# Reading an antibody interface on an ApeA N-terminal domain protein

A site that mixes exposed hydrophobic side chains with charges poses a chemical problem: a binder must cover the greasy patches without burying a polar group that lacks a partner. Our target, an ApeA N-terminal domain-containing protein from Pseudomonadota, presents such a site to an antibody Fv. All structures and binding changes here are computed, not measured in the lab.

Target sequence: MDDLNDFYRNITFFKEYDGNSFIGRWLDYSEWNDFEYFKLEKSLLNIARMYSEKGELEQDILIGVMRIIELMMVSNWGRFEINDLDIYARYERFKYVLARLFFKEDIFLDEFDCQPKIKK

Starting Fv: VH: QITLKESGPTLVKPTQTLTLTCTFSGFSPSIYGPFDSWIRQPPGKALEWLASIFRNDKKYNNPSLKSRLTVTKDTSKNQVVLTMTNMDPVDTATYYCARDVLDIEKLEDYMIWGQGTLVTVSS VL: DIQMTQSPSSLSTSVGDRVTITCRASQDIYNFLAWYQQKPGKAPKLLIYAASTLLSGVASRFSGSGSGTDFTFTISSLQPEDVATYFCQQAFTNYDTFGQGTKLEIK

The two are predicted to dock like this:
Amino acid sequence: MDDLNDFYRNITFFKEYDGNSFIGRWLDYSEWNDFEYFKLEKSLLNIARMYSEKGELEQDILIGVMRIIELMMVSNWGRFEINDLDIYARYERFKYVLARLFFKEDIFLDEFDCQPKIKK
Amino acid sequence: QITLKESGPTLVKPTQTLTLTCTFSGFSPSIYGPFDSWIRQPPGKALEWLASIFRNDKKYNNPSLKSRLTVTKDTSKNQVVLTMTNMDPVDTATYYCARDVLDIEKLEDYMIWGQGTLVTVSS
Amino acid sequence: DIQMTQSPSSLSTSVGDRVTITCRASQDIYNFLAWYQQKPGKAPKLLIYAASTLLSGVASRFSGSGSGTDFTFTISSLQPEDVATYFCQQAFTNYDTFGQGTKLEIK
């Protein structure tokens, strides 16, 4: 259950929304924060597993996923703060995870050669 | 509704330092502005990006001008300041400030531009 | 450095005609390209971002296409109010680069 806290922190509609989450730092700074991204990704993978096992999800999870996709579609990802990260590979990985959340299939990320970087 | 206004001198002598200030006013809860930019346009010529500053204070300068440019911000005054050293007549241009805008209700990512200020460099 | 080469530099055509403007990037910028309209004495106005996404309130006769290095801006049926200079801008890096512009006139 702690795994989904990092999902809810990223949803602007919810009381859990946190300006230091992946989405929060994206909106405020155009920053790709790797630490927050991989926390969000882990919770998305848990959501996909829950759906594959149970065939249903709570409505607020569906609302939150749709919100992330909406913001994904509006974003100019090329404007992200340049650093040592392969931003394009991370962006493609994020799109891949979002596109397959509800397929009831395993999500394999090994071909995305991305390792998290911790920012302080 | 966010608005931008450039202010500073309109006439500068060669070798002097130009300082321009962009002042932002207005607010909307659905509007995010992750970075601000300075862009110039010599009369009848193309736009040339000068510098950008992000809300986390990360800065980017046009490499062809990098040693001449400093961009800073003053969040208490809602201002972004451009400083450009060693001005030359070829730097005569209209100078614009602009803010990147993420509108999370309209789901749009666009730039809001100031009206521009013409800076003439001559003796 | 990413260079944007825009063509043609000027174009004169008739109301109702189809207008095509192209931009080429010196390297792959994926779909991170914007198109601007600028009228004399005014700041540029963004029309299209992400190569093909129209901003709300922009007329549907404007469109963009392409990815990678080659991009196209189209006005399907030119109107008198479309007389302007049009610029592309790469938005892939934080070192913004604009095309040289295309001055569009009605003959």

Binder residues carry HC (heavy chain) or LC (light chain), and unlabelled residues belong to the target. Numbering is sequential along each chain.

## Around Leu27

Design 1 combines HC p.Leu102Ile with LC p.Tyr95Val. HC Leu102, in CDR-H3, rests against Leu27, while LC Tyr95 has no stable target contact. The prediction: a better binder than the start, so this becomes the running best.

HC Ile102 keeps Leu27 and also reaches Trp26, whereas LC Val95 still has no steady partner. A β-branched side chain may fit this patch better, but the two mutations cannot be separated.

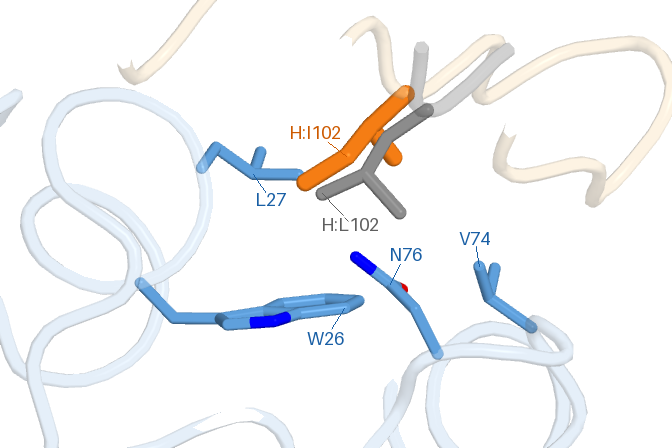
HC p.Leu102Ile near Trp26 and Leu27, with the old side chain gray, the new one orange and target residues blue. Each close-up shows one of several predicted models, with close polar atoms joined by dashes; the text counts only contacts that most of the models share.

Design 2 adds HC p.Tyr32Arg, HC p.Gly33Gln and LC p.Ala91Asp. HC Tyr32 lies on Leu27, HC Gly33 grazes Asp28, and LC Ala91 grazes Arg79. Their predicted effect on binding is to improve it, and all three join the running best.

The two HC positions keep their partners, while LC Asp91 gains hydrogen bonds to Asn76. A salt bridge between HC Lys58 and Glu81 is lost. The new bonds, or positive charge near Asp28, could explain the gain.

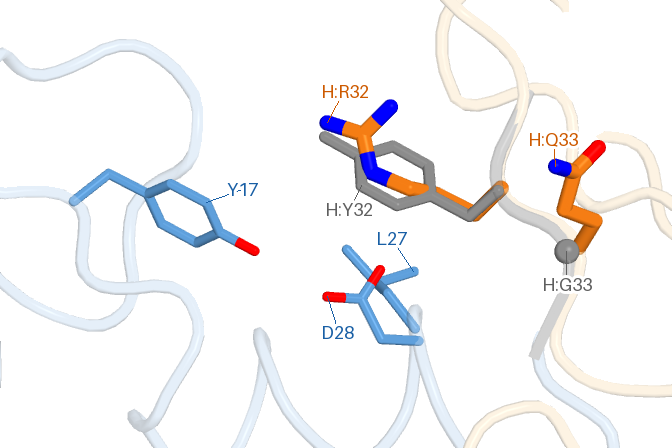
HC p.Tyr32Arg and HC p.Gly33Gln beside Tyr17, Leu27 and Asp28.

## The Asp28 to Ser30 stretch and the helix at Val74

Design 3 pairs HC p.Pro34Met with LC p.Thr93Gly. HC Pro34 sits against Tyr29 and Ser30, and LC Thr93 skims Gly78 and Arg79. For this binder, the pair is predicted to hinder binding, and it is set aside.

HC Met34 keeps only Ser30, although LC Gly93 gains a main-chain hydrogen bond with Gly78. Losing the proline's fit on Tyr29, or loosening both loops, may outweigh that bond.

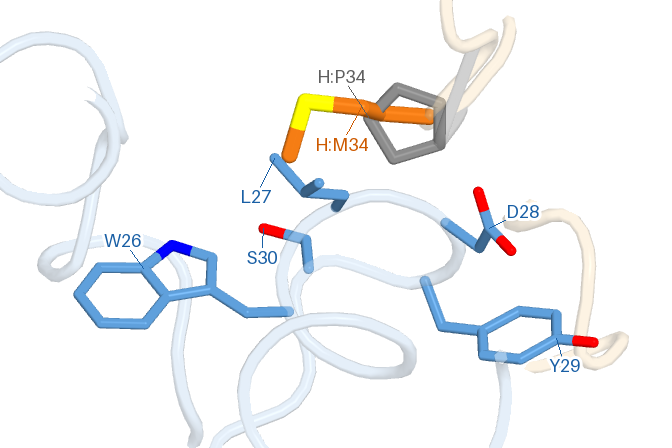
HC p.Pro34Met with target residues Trp26 through Ser30.

Design 4 carries HC p.Ile102Leu and HC p.Glu108Pro. HC Ile102 contacts Leu27, and HC Glu108 hardly reaches Val74. Predicted affinity goes sharply down, so the running best stands.

HC Leu102 still meets Leu27, and HC Pro108 settles on Val74. Some contacts form elsewhere, but HC Arg32 and HC Ile104 leave Leu27, and HC Pro34 leaves Tyr29. The new proline may reshape CDR-H3, though its effect is not isolated.

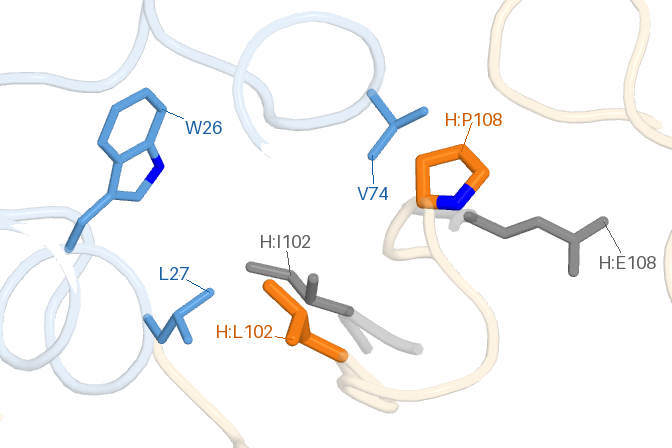
HC p.Ile102Leu and HC p.Glu108Pro near Trp26, Leu27 and Val74.

Design 5 brings together HC p.Arg55Phe, HC p.Ile102Val and LC p.Asn94Leu. HC Arg55 forms a salt bridge with Asp28 and leans on Tyr29, HC Ile102 touches Leu27, and LC Asn94 lies against Arg79 and hydrogen-bonds to its backbone. The modelled interaction is weakened, and nothing is kept.

HC Phe55 retains only Tyr29, HC Val102 scarcely reaches Leu27, and LC Leu94 shifts to Glu81. New salt bridges elsewhere, to Arg79 and Glu81, apparently fail to repay these losses.

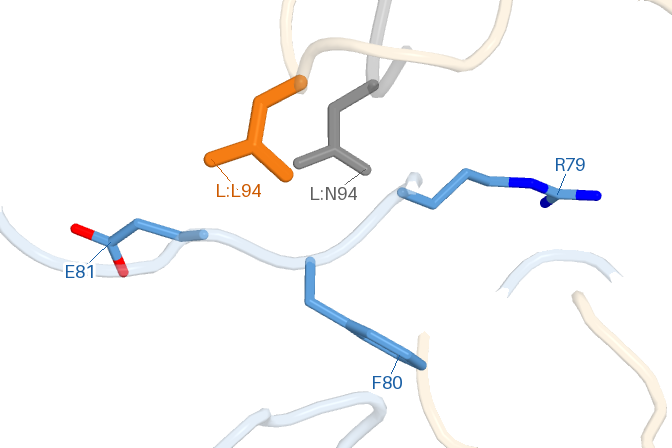
LC p.Asn94Leu beside Arg79, Phe80 and Glu81.

Design 6 changes only that partner of Asp28 and Tyr29, through HC p.Arg55Tyr. The computed result: a worse binder, so the arginine stays.

HC Tyr55 covers Tyr29 but cannot form the salt bridge to Asp28, and HC Lys58 regains Glu81. Both aromatic replacements lose the same ion pair, suggesting that the charge matters here.

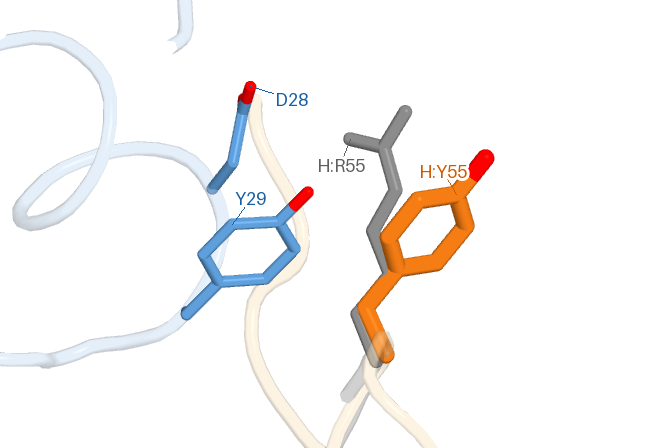
HC p.Arg55Tyr next to Asp28 and Tyr29.

Design 7 joins HC p.Pro34Met to HC p.Ile104Lys. HC Pro34 touches Tyr29 and Ser30, while HC Ile104 nestles against Leu27 and Leu71 and makes a backbone hydrogen bond to Arg67. The expected effect is to reduce binding greatly, and both are dropped.

The complex cannot be modelled reliably, so new contacts are unknown. Since the other HC Met34 design suffers less, placing a lysine against two leucines is the likelier cause of the extra damage.

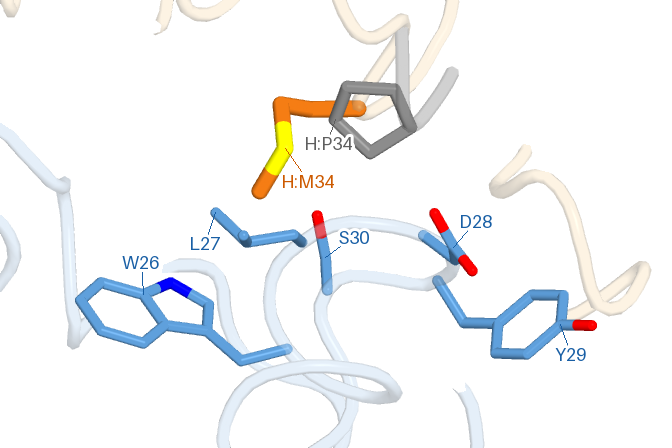
HC p.Pro34Met near Asp28, Tyr29 and Ser30.

Design 8 makes a single mutation, HC p.Pro34Tyr, at the same contact with Tyr29 and Ser30. It hinders predicted binding and is not retained.

HC Tyr34 finds no lasting partner, even though neighbouring HC Gln33 gains hydrogen bonds to the backbone of Trp26 and Leu27. The compact proline probably fits where a large ring cannot.

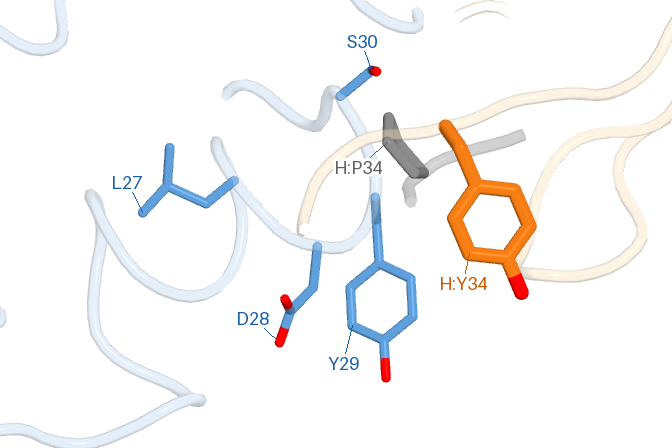
HC p.Pro34Tyr with target residues Leu27 through Ser30.

## Glu70 and Asn76

Design 9 combines HC p.Leu107Arg with LC p.Phe32Leu. HC Leu107 lies along Glu70, and LC Phe32 covers Asn76. Computed affinity falls steeply, leaving the running best unchanged.

No dependable binding geometry emerges, so contacts cannot explain the fall. Arginine near a glutamate looks attractive, but any benefit may be outweighed by lost packing at either position.

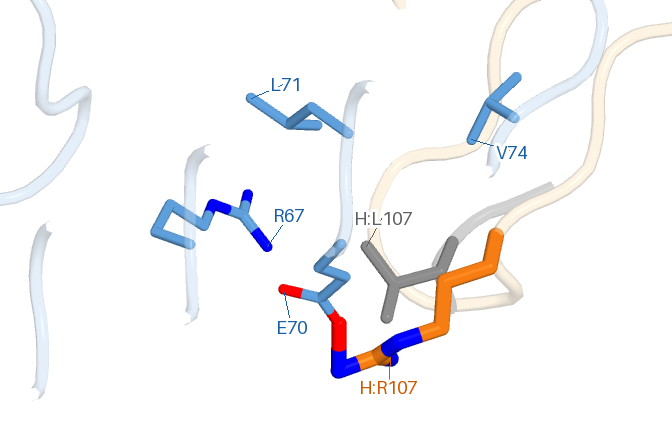
HC p.Leu107Arg among Arg67, Glu70, Leu71 and Val74.

Design 10 contains HC p.Gln33Asn and HC p.Leu107Gln. HC Gln33 only brushes Asp28, and HC Leu107 rests on Glu70. In this variant the predicted interaction is weakened, and neither mutation goes forward.

Both new residues keep those contacts, but HC Ile104 loses Leu71. Together with design 9, this suggests that a nonpolar HC residue 107 helps seat CDR-H3, although it is not tested alone.

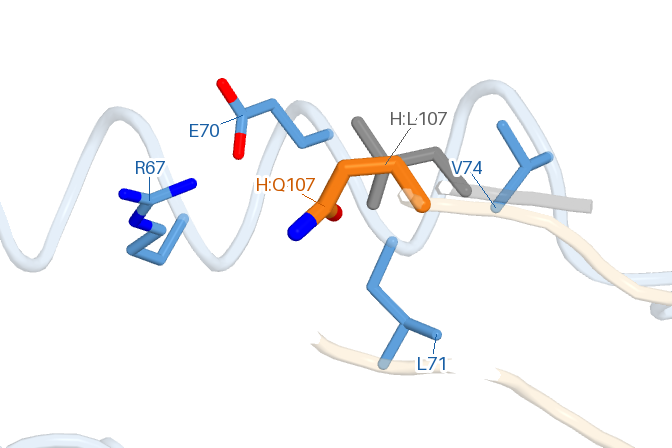
HC p.Leu107Gln near Glu70 and Leu71.

## Ser30 and the light-chain edge

Design 11 pairs HC p.Pro34Asp with LC p.Phe92Arg. HC Pro34 meets Tyr29 and Ser30, and LC Phe92 lies over Gly78. The prediction: a worse binder, which is set aside.

HC Asp34 hydrogen-bonds to Ser30, and LC Arg92 forms a salt bridge with Glu81. Such polar contacts compete with water and may be worth less than the packing they replace.

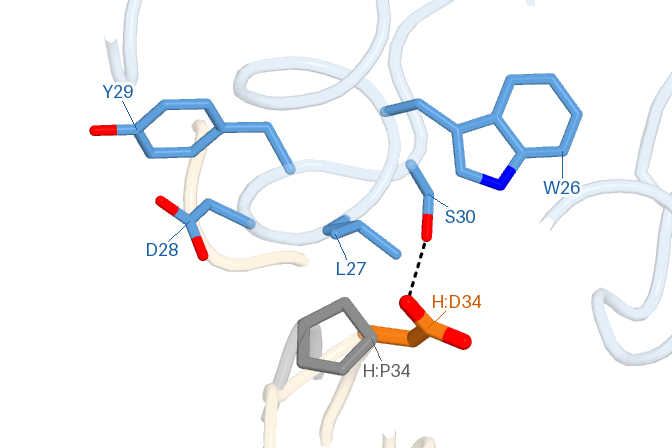
HC p.Pro34Asp beside Asp28, Tyr29 and Ser30.

Design 12 carries HC p.Gln33Tyr, HC p.Pro34Asp and LC p.Tyr30Pro. The old residues respectively graze Asp28, touch Tyr29 and Ser30, and lean on Tyr88. Relative to the running best, they greatly reduce modelled binding, and none is kept.

The Fv's placement is too uncertain to read contacts. Removing one proline and introducing another could disturb both CDR-H1 and CDR-L1.

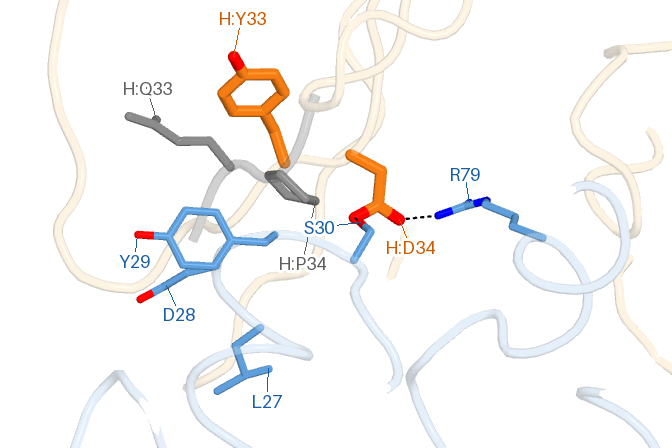
HC p.Pro34Asp and HC p.Gln33Tyr near Asp28, Tyr29, Ser30 and Arg79.

Design 13 combines HC p.Arg32Asn with HC p.Phe54Leu. HC Arg32 contacts Leu27, and HC Phe54 covers Ser30. The pair is expected to hinder binding, so the running best stands.

HC Asn32 keeps Leu27 and hydrogen-bonds to Asp28, but HC Leu54 leaves Ser30 and merely skims Tyr29. Lost aromatic coverage, lost positive charge or both may be responsible.

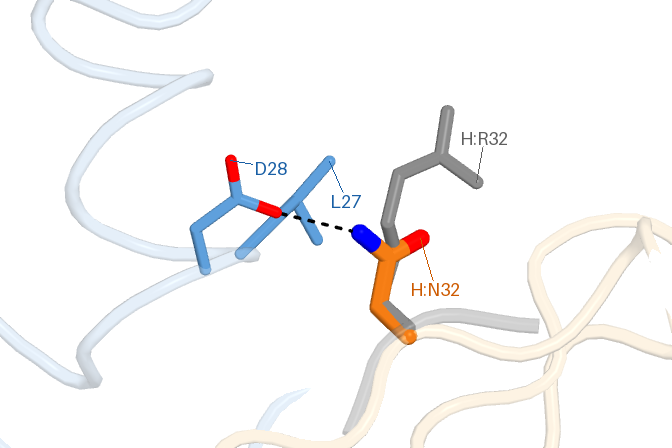
HC p.Arg32Asn next to Leu27 and Asp28.

## From Val74 to Asn76

Design 14 introduces HC p.Asp109Asn alone. In the running best, HC Asp109 makes only glancing contact with Val74 and Asn76. Predicted affinity goes up, and the mutation is kept.

HC Asn109 rests on Val74 and hydrogen-bonds to the Asn76 backbone, while HC Lys58 pairs with Glu81. The aspartate makes similar contacts in the starting Fv, so charge may be the difference: a neutral amide is cheaper to bury and would not repel LC Asp91, which also engages Asn76.

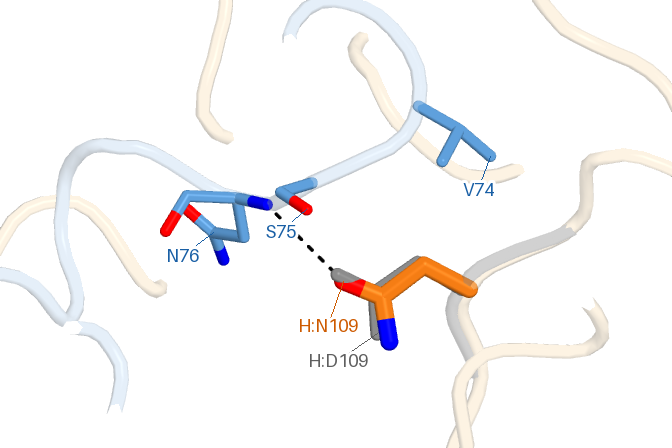
HC p.Asp109Asn beside Val74, Ser75 and Asn76.

## The whole interface

Design 14 is the overall best, with predicted binding far better than the start. It carries HC p.Tyr32Arg, HC p.Gly33Gln, HC p.Leu102Ile, HC p.Asp109Asn, LC p.Ala91Asp and LC p.Tyr95Val. Its interface is modelled with confidence and includes a second salt bridge to Asp28, from HC Arg32.

Final Fv: VH: QITLKESGPTLVKPTQTLTLTCTFSGFSPSIRQPFDSWIRQPPGKALEWLASIFRNDKKYNNPSLKSRLTVTKDTSKNQVVLTMTNMDPVDTATYYCARDVIDIEKLENYMIWGQGTLVTVSS VL: DIQMTQSPSSLSTSVGDRVTITCRASQDIYNFLAWYQQKPGKAPKLLIYAASTLLSGVASRFSGSGSGTDFTFTISSLQPEDVATYFCQQDFTNVDTFGQGTKLEIK

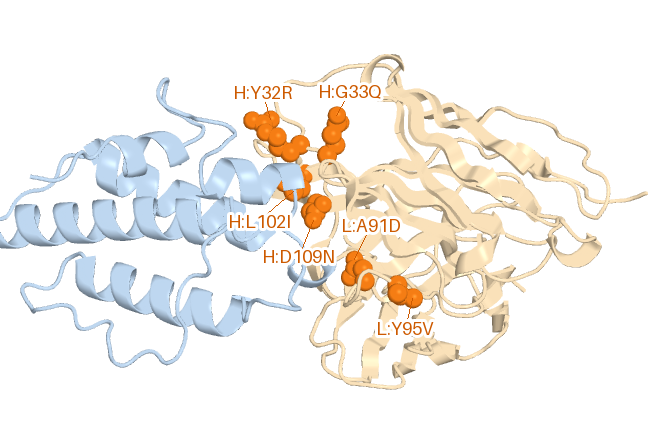
The final complex, with the target pale blue, the binder pale orange and side chains that differ from the start as orange spheres.

The predictions favor an aliphatic CDR-H3 core: HC Ile102 and HC Ile104 on Leu27, the latter also reaching Thr12 and Leu71, with HC Leu107 along Glu70. Around it they favor matched charges, with HC Arg32 and HC Arg55 at Asp28, HC Lys58 at Glu81 and LC Asp96 at Arg79. HC Asn109, LC Asp91 and LC Asn94 supply hydrogen bonds to Asn76 and Arg79. HC Pro34 and HC Phe54 cover Tyr29 and Ser30, and LC Phe32 covers Asn76 to Gly78.

Single mutations give the firmest advice: proline at HC 34, arginine at HC 55 and asparagine at HC 109. More tentatively, the predictions disfavor charged or polar side chains at HC 104 and HC 107, new prolines in the contact loops, and trading established packing for an extra polar contact.